# Fitting a minibinder to a strand edge and its neighboring loops

An exposed strand edge poses a twofold chemical problem: its backbone needs hydrogen-bond partners, while the mixed nonpolar and charged surface beside it needs matching side chains. Here that edge belonged to a bacterial spore germination immunoglobulin-like domain-containing protein from Mesorhizobium. All structures and binding effects described here were computed, not measured.

Target sequence: MEVTVRGTLPVGDTTENVTYFILDTAKRAIVGQVILPKAVPRSLAVSLTVKVPSTAGSLAIGTFDDGGNFQVASFLRVEIPAVDPSADRSDGAVGPSGR

Starting binder sequence: SFEEIEPGRKRRLLEDFDINGKYRLRLYEIREEDDDGNIKYIFKIIVYDVDPETGEEDFVQSVRLEFDDENEYDEVLKVFYEMADDMIEKLKNQ

A model of the two together, with the target as the first chain:
């Protein structure tokens, strides 16, 4: 199944990127990941569509700290997949190769 | 270079990357015009897995940045390409 993650990226002057993990909180399993800018010079809306296992339950997005504890990225929300999942996939598609 | 994909929505391909025959990344610009004539700018990356035997592409994920101020265009485009470069580098090491 596909899920949408939405939010607004933090404002800052760094060029670093961060890997965010999508966690199935019941199973305590990573089901997806995405790279986003740590901060951007101006407030930007971000939206992601990520393919996750159809058996995934409650989902959260965040990072792991030095102690292995999951830290929720409060500026991001995981949304139910009905929000327009096919539009992100098909924007570039013409035929099987996505041309 | 823009192609209209729906009324009020047009798209152009910015880049099309092959990563070791394992992944494909396509970078797009999309512009959406609302009923009041306001323009939303969208930069999108779509990542695919590539079957090494058949060449079939399967969706993995997409990332979309949105803004509505044309004065921010160049700066957001730079951020977009920097993010894409890091994604490409990470995928090369997988």

The 94-residue binder paired its fifth strand with the backbone of target Ala45, Ser47, Thr49 and Lys51. Its helix lay across target Ile35 and Pro37 and reached the loop bearing Arg42. Each trial made one or two replacements in the incumbent, the best binder so far.

## The pairing strand and the helix alongside it

The first trial concerned L65Y, and predicted binding worsened sharply. Binder Leu65, on the pairing strand, had rested against target Val46, whereas the tyrosine variant could not be placed reliably. Its polar hydroxyl may have suited this nonpolar patch poorly.

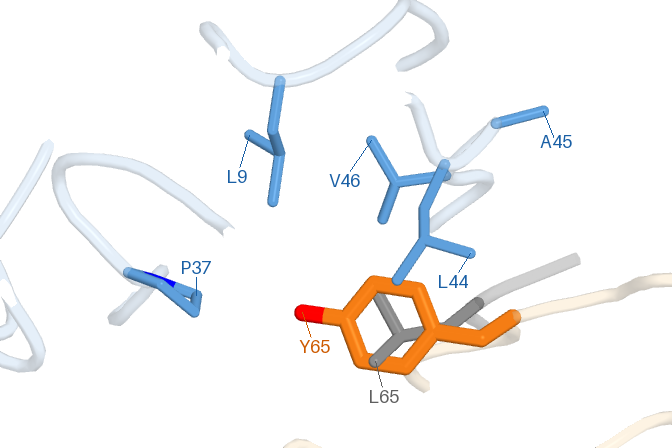
L65Y near target Pro37, Leu44 and Val46, with the old side chain gray, the new one orange and target residues blue. Only one of the repeated predictions is pictured each time, with dashes for its possible hydrogen bonds; the text goes by what most predictions agree on, which may be fewer bonds.

With R64F and E72N in place, predicted binding fell steeply. Binder Arg64 had paired with target Ser47, and Glu72 on the binder helix had formed a salt bridge with target Arg42. No dependable complex emerged, and the two effects could not be separated.

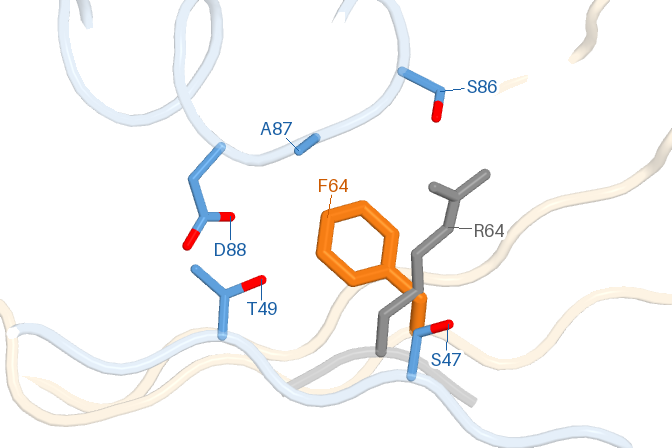
R64F near target Ser47, Thr49 and Asp88.

The R64Y variant's modelled binding fell far short of the incumbent's. This change alone left the binder without a convincing placement, suggesting that an aromatic ring fitted badly opposite target Ser47, where flexible arginine had lain.

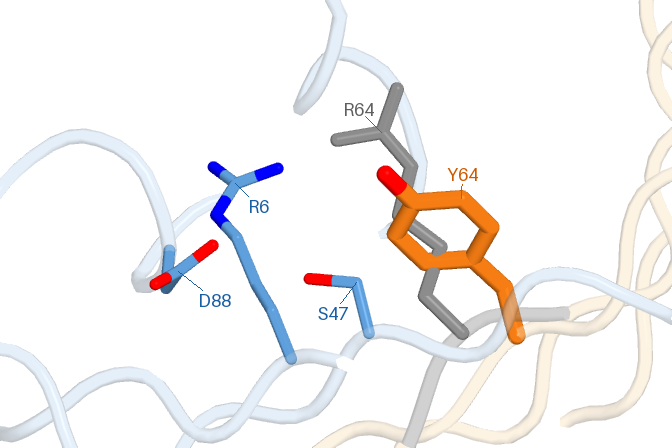
R64Y near target Arg6, Ser47 and Asp88.

The call for V79I was that predicted binding went up. Valine on the binder helix had touched target Pro37; isoleucine kept that contact and also reached target Val40. Its extra carbon probably covered more nonpolar surface. This variant became the incumbent.

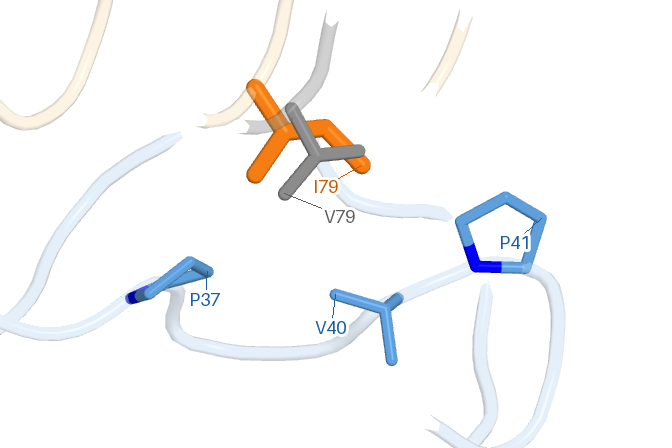
V79I beside target Pro37, Val40 and Pro41.

Following M87W, the binder was expected to hold about as tightly as the incumbent. Methionine on the helix had leaned on target Ile35. Tryptophan also met target Val34 and hydrogen-bonded to the Ile35 backbone, but the added contacts brought no evident advantage, and methionine stayed.

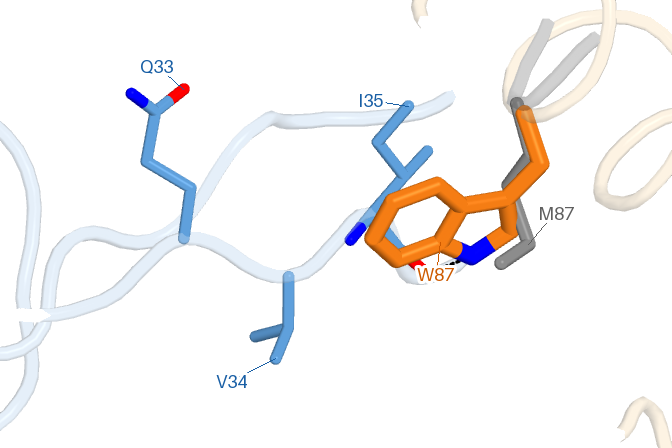
M87W beside target Gln33, Val34 and Ile35.

Applied together, R26F and M83S were predicted to be highly detrimental. Arg26, on the binder's third strand, had only grazed target Val94, while helix residue Met83 had covered target Ile35, Leu36 and Pro37. The variant had no trustworthy placement. Losing methionine's nonpolar bulk was a plausible cause, though neither replacement was tested alone.

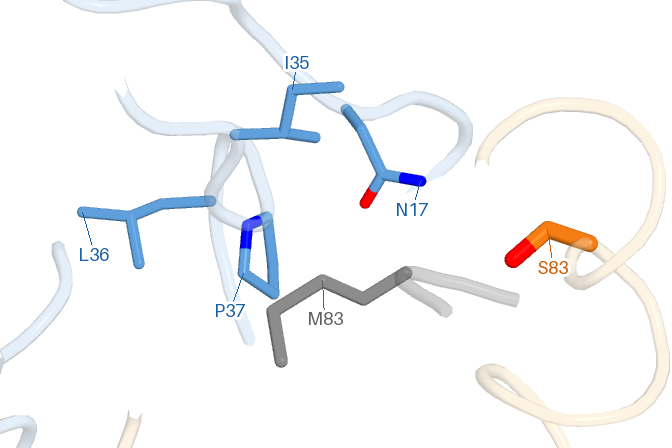
M83S laid onto the earlier design's pose, near target Ile35, Leu36 and Pro37.

## The start of the strand and the end of the helix

The next trial concerned F59L, and computed binding worsened. Binder Phe59 had contacted target Glu2, Thr49 and Arg89, whereas leucine met Asp88 and Arg89. The broad ring apparently spanned the target's strands better, and new contacts elsewhere did not make up for the losses.

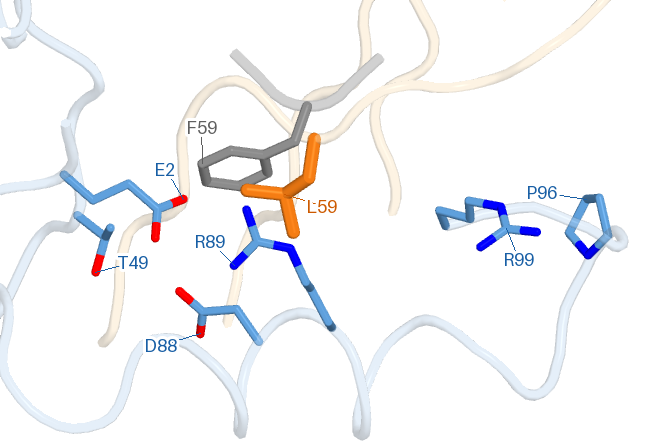
F59L near target Glu2, Thr49, Asp88 and Arg89.

With D58I and K90I in place, predicted binding fell. Binder position 58, on the strand, went from having no stable partner to brushing target Lys51. On the helix, Ile90 kept lysine's contact with target Ile35 but lost its hydrogen bond to target Gln33, which may have contributed to the decline.

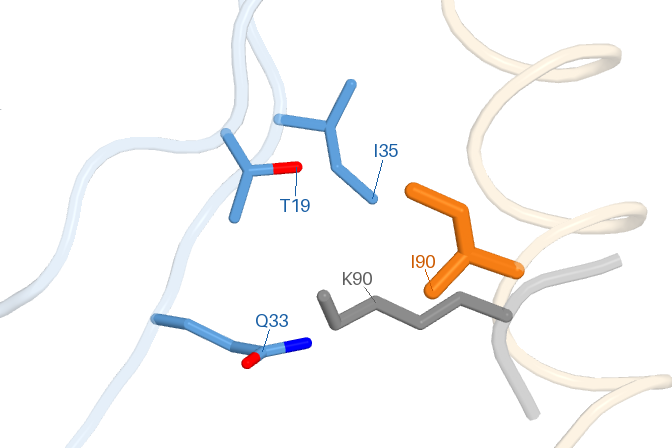
K90I near target Thr19, Gln33 and Ile35.

The Q61N variant's predicted binding trailed the incumbent's by a wide margin. Binder Gln61 had sat against target Val50, but asparagine, one carbon shorter, scarcely reached it or Thr49. Several helix contacts also disappeared, so the lost reach may have unsettled the wider interface.

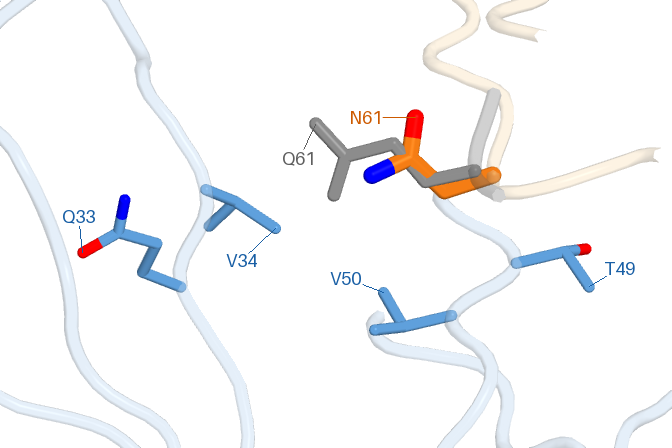
Q61N near target Gln33, Thr49 and Val50.

## Along the paired strands

For R64Q with L65F, the prediction was stronger binding. Binder Gln64 preserved the pairing with target Ser47 while giving up a salt bridge that arginine had made to target Asp88. Binder Phe65 kept leucine's contacts with target Leu44 and Val46 and added Pro37. Fuller nonpolar packing may have outweighed lost contacts with the target's tail, including Asp91 and Gly92, although neither replacement could be credited alone. Both were carried forward.

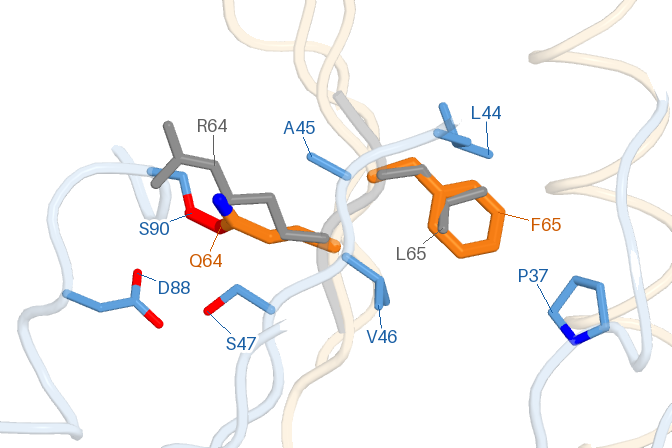
R64Q and L65F near target Pro37, Leu44, Val46, Ser47 and Asp88.

Following V60E, the binder was expected to hold far less tightly. Binder Val60 had paired with the backbone of target Lys51, and the variant found no reliable docking arrangement. Glutamate favors strands less than valine does, which could matter even for a backbone contact.

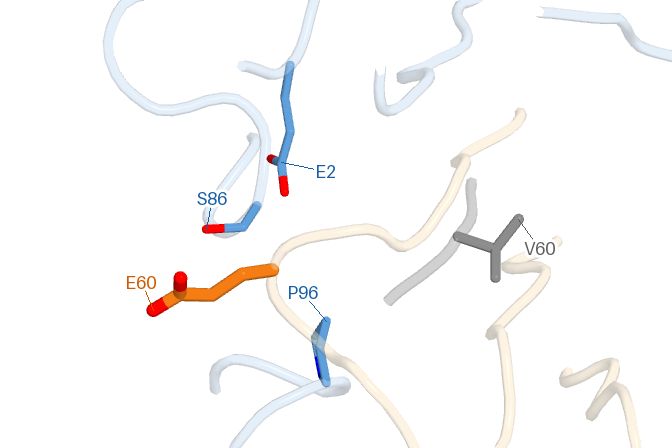
V60E laid onto the earlier design's pose, near target Glu2, Ser86 and Pro96.

Applied to the incumbent, K44L and S62H were predicted to harm binding greatly. Lys44, on the binder's fourth strand, had formed a salt bridge with target Asp88; leucine found no lasting partner. Binder His62 retained serine's backbone bond to target Thr49 and added packing there, yet the binder shifted. The lost charge, the added bulk or both could have been responsible.

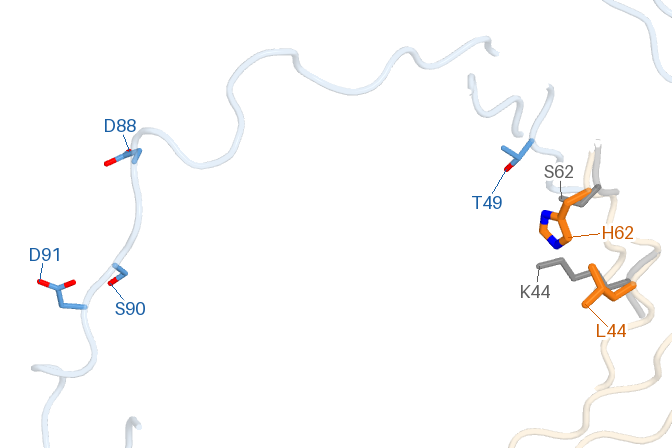
S62H and K44L near target Thr49, Asp88 and Asp91.

## The polar contacts of the helix

When the replacement was E72W, modelled binding worsened drastically. Binder Glu72 had lain against target Arg42 in a salt bridge, while the tryptophan variant gave no credible complex. A bulky, rigid ring may have been hard to accommodate beside this loop.

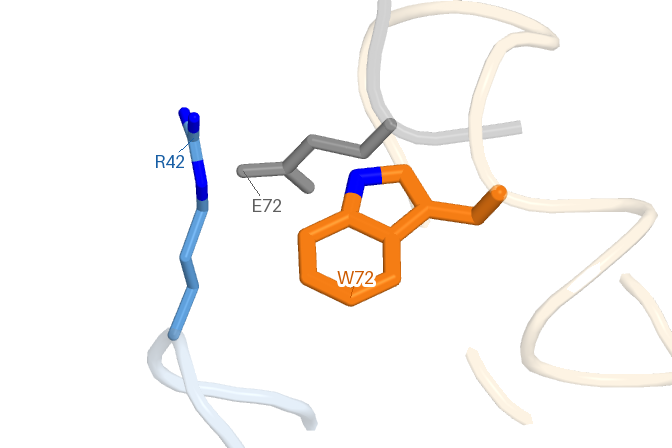
E72W laid onto the earlier design's pose, beside target Arg42.

With E82N in place, predicted binding rose markedly. Binder Glu82 had only skimmed target Thr15 and Asn17. Asparagine hydrogen-bonded to the Thr15 backbone, and its own backbone bonded to Asn17; binder Gln61 also gained a bond to the backbone of target Gln33. A short amide, able to donate hydrogen bonds as glutamate could not, probably suited the exposed backbone. This variant became the incumbent.

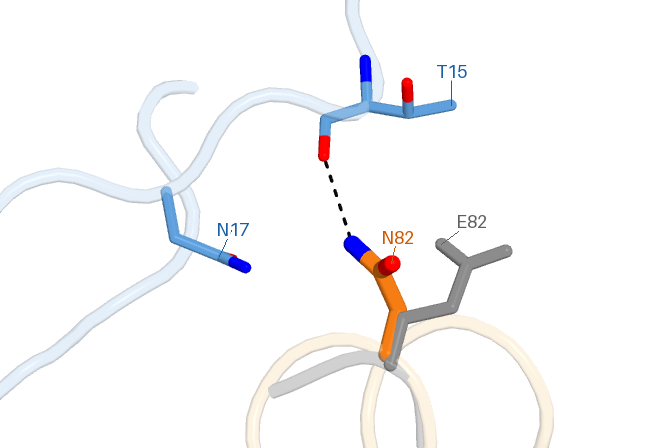
E82N beside target Thr15 and Asn17.

The D86S variant's computed binding roughly matched the incumbent's. Like aspartate, serine hydrogen-bonded to target Asn17 and touched target Ile35, suggesting that a small polar group sufficed without a charge. Aspartate was retained.

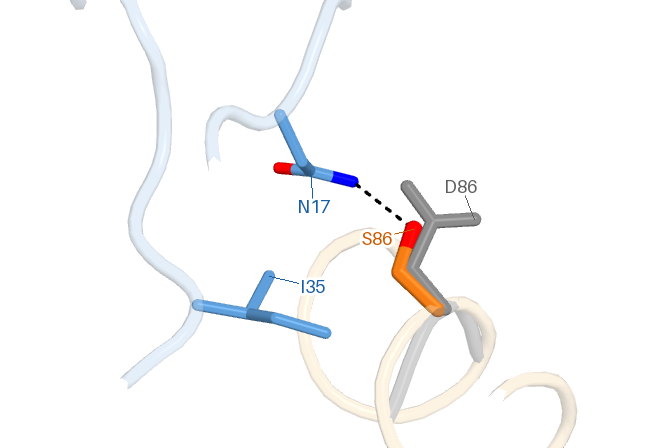
D86S near target Asn17 and Ile35, with the old binder laid onto the new pose.

The call for E72D was that predicted binding went down. In this incumbent, binder Glu72 rested against target Arg42 without a salt bridge. Aspartate formed one, but the binder moved, perhaps because the shorter side chain could engage only at a cost to the overall fit.

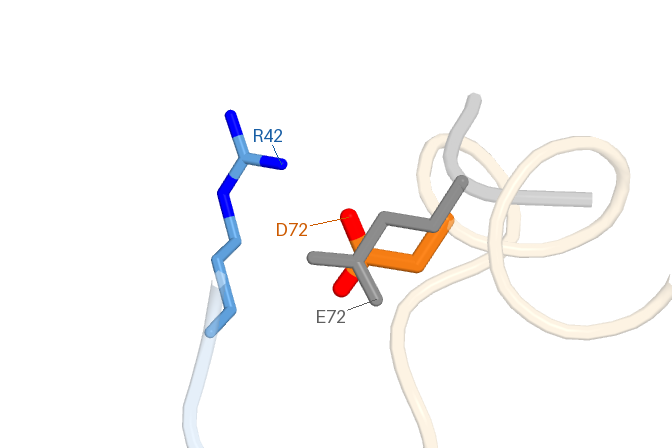
E72D beside target Arg42.

Following E72R, the binder was expected to hold about as tightly as before. Arginine kept the contact with target Arg42 and hydrogen-bonded to the backbone there and at Ser43. Those gains may have been offset by the neighboring positive charges and by binder Glu75 losing touch with target Pro37. Glutamate stayed.

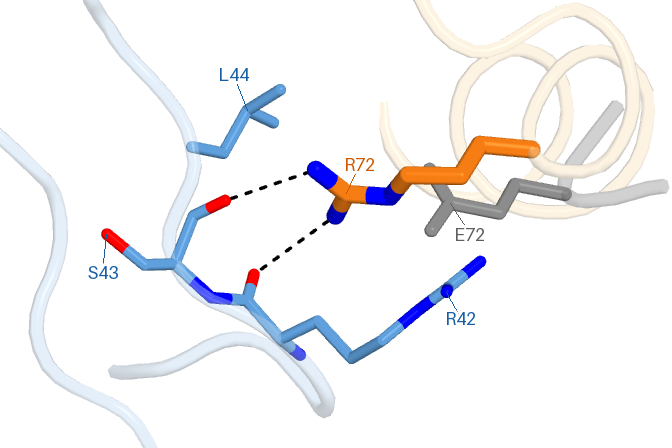
E72R beside target Arg42, Ser43 and Leu44.

## The whole interface

The best design combined R64Q, L65F, V79I and E82N. It was predicted to bind far better than the start, with a confidently modelled interface.

Final binder sequence: SFEEIEPGRKRRLLEDFDINGKYRLRLYEIREEDDDGNIKYIFKIIVYDVDPETGEEDFVQSVQFEFDDENEYDEVLKIFYNMADDMIEKLKNQ

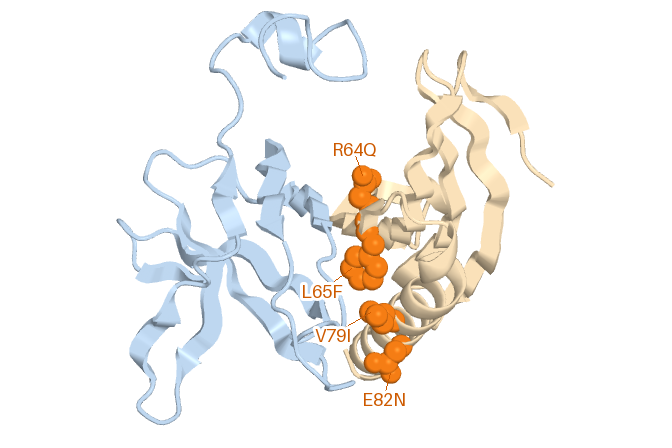
The final complex, with the target pale blue, the binder pale orange and side chains that differ from the start as orange spheres.

The predictions favored a binder strand paired to the target through positions 60, 62, 64 and 66. Along it, they preferred a broad ring at 59, valine at 60 and glutamine's reach at 61. They also favored a flexible polar residue at 64 together with phenylalanine at 65, facing the nonpolar patch of target Leu9, Pro37, Leu44 and Val46.

On the binder helix, they favored isoleucine at 79 against target Pro37 and Val40, and asparagine at 82 beside target Thr15 and Asn17. Binder position 72 did best with a long, flexible side chain of either charge, while 86 tolerated serine and 87 tryptophan. Binder Lys44, Ser62, Met83 and Lys90 seemed worth keeping, though that evidence came only from paired replacements.

The predictions disfavored aromatic rings at binder position 64, tyrosine at 65, glutamate at 60, tryptophan at 72 and smaller side chains at 59, 61 or 72. An added hydrogen bond or salt bridge did not by itself ensure better predicted binding.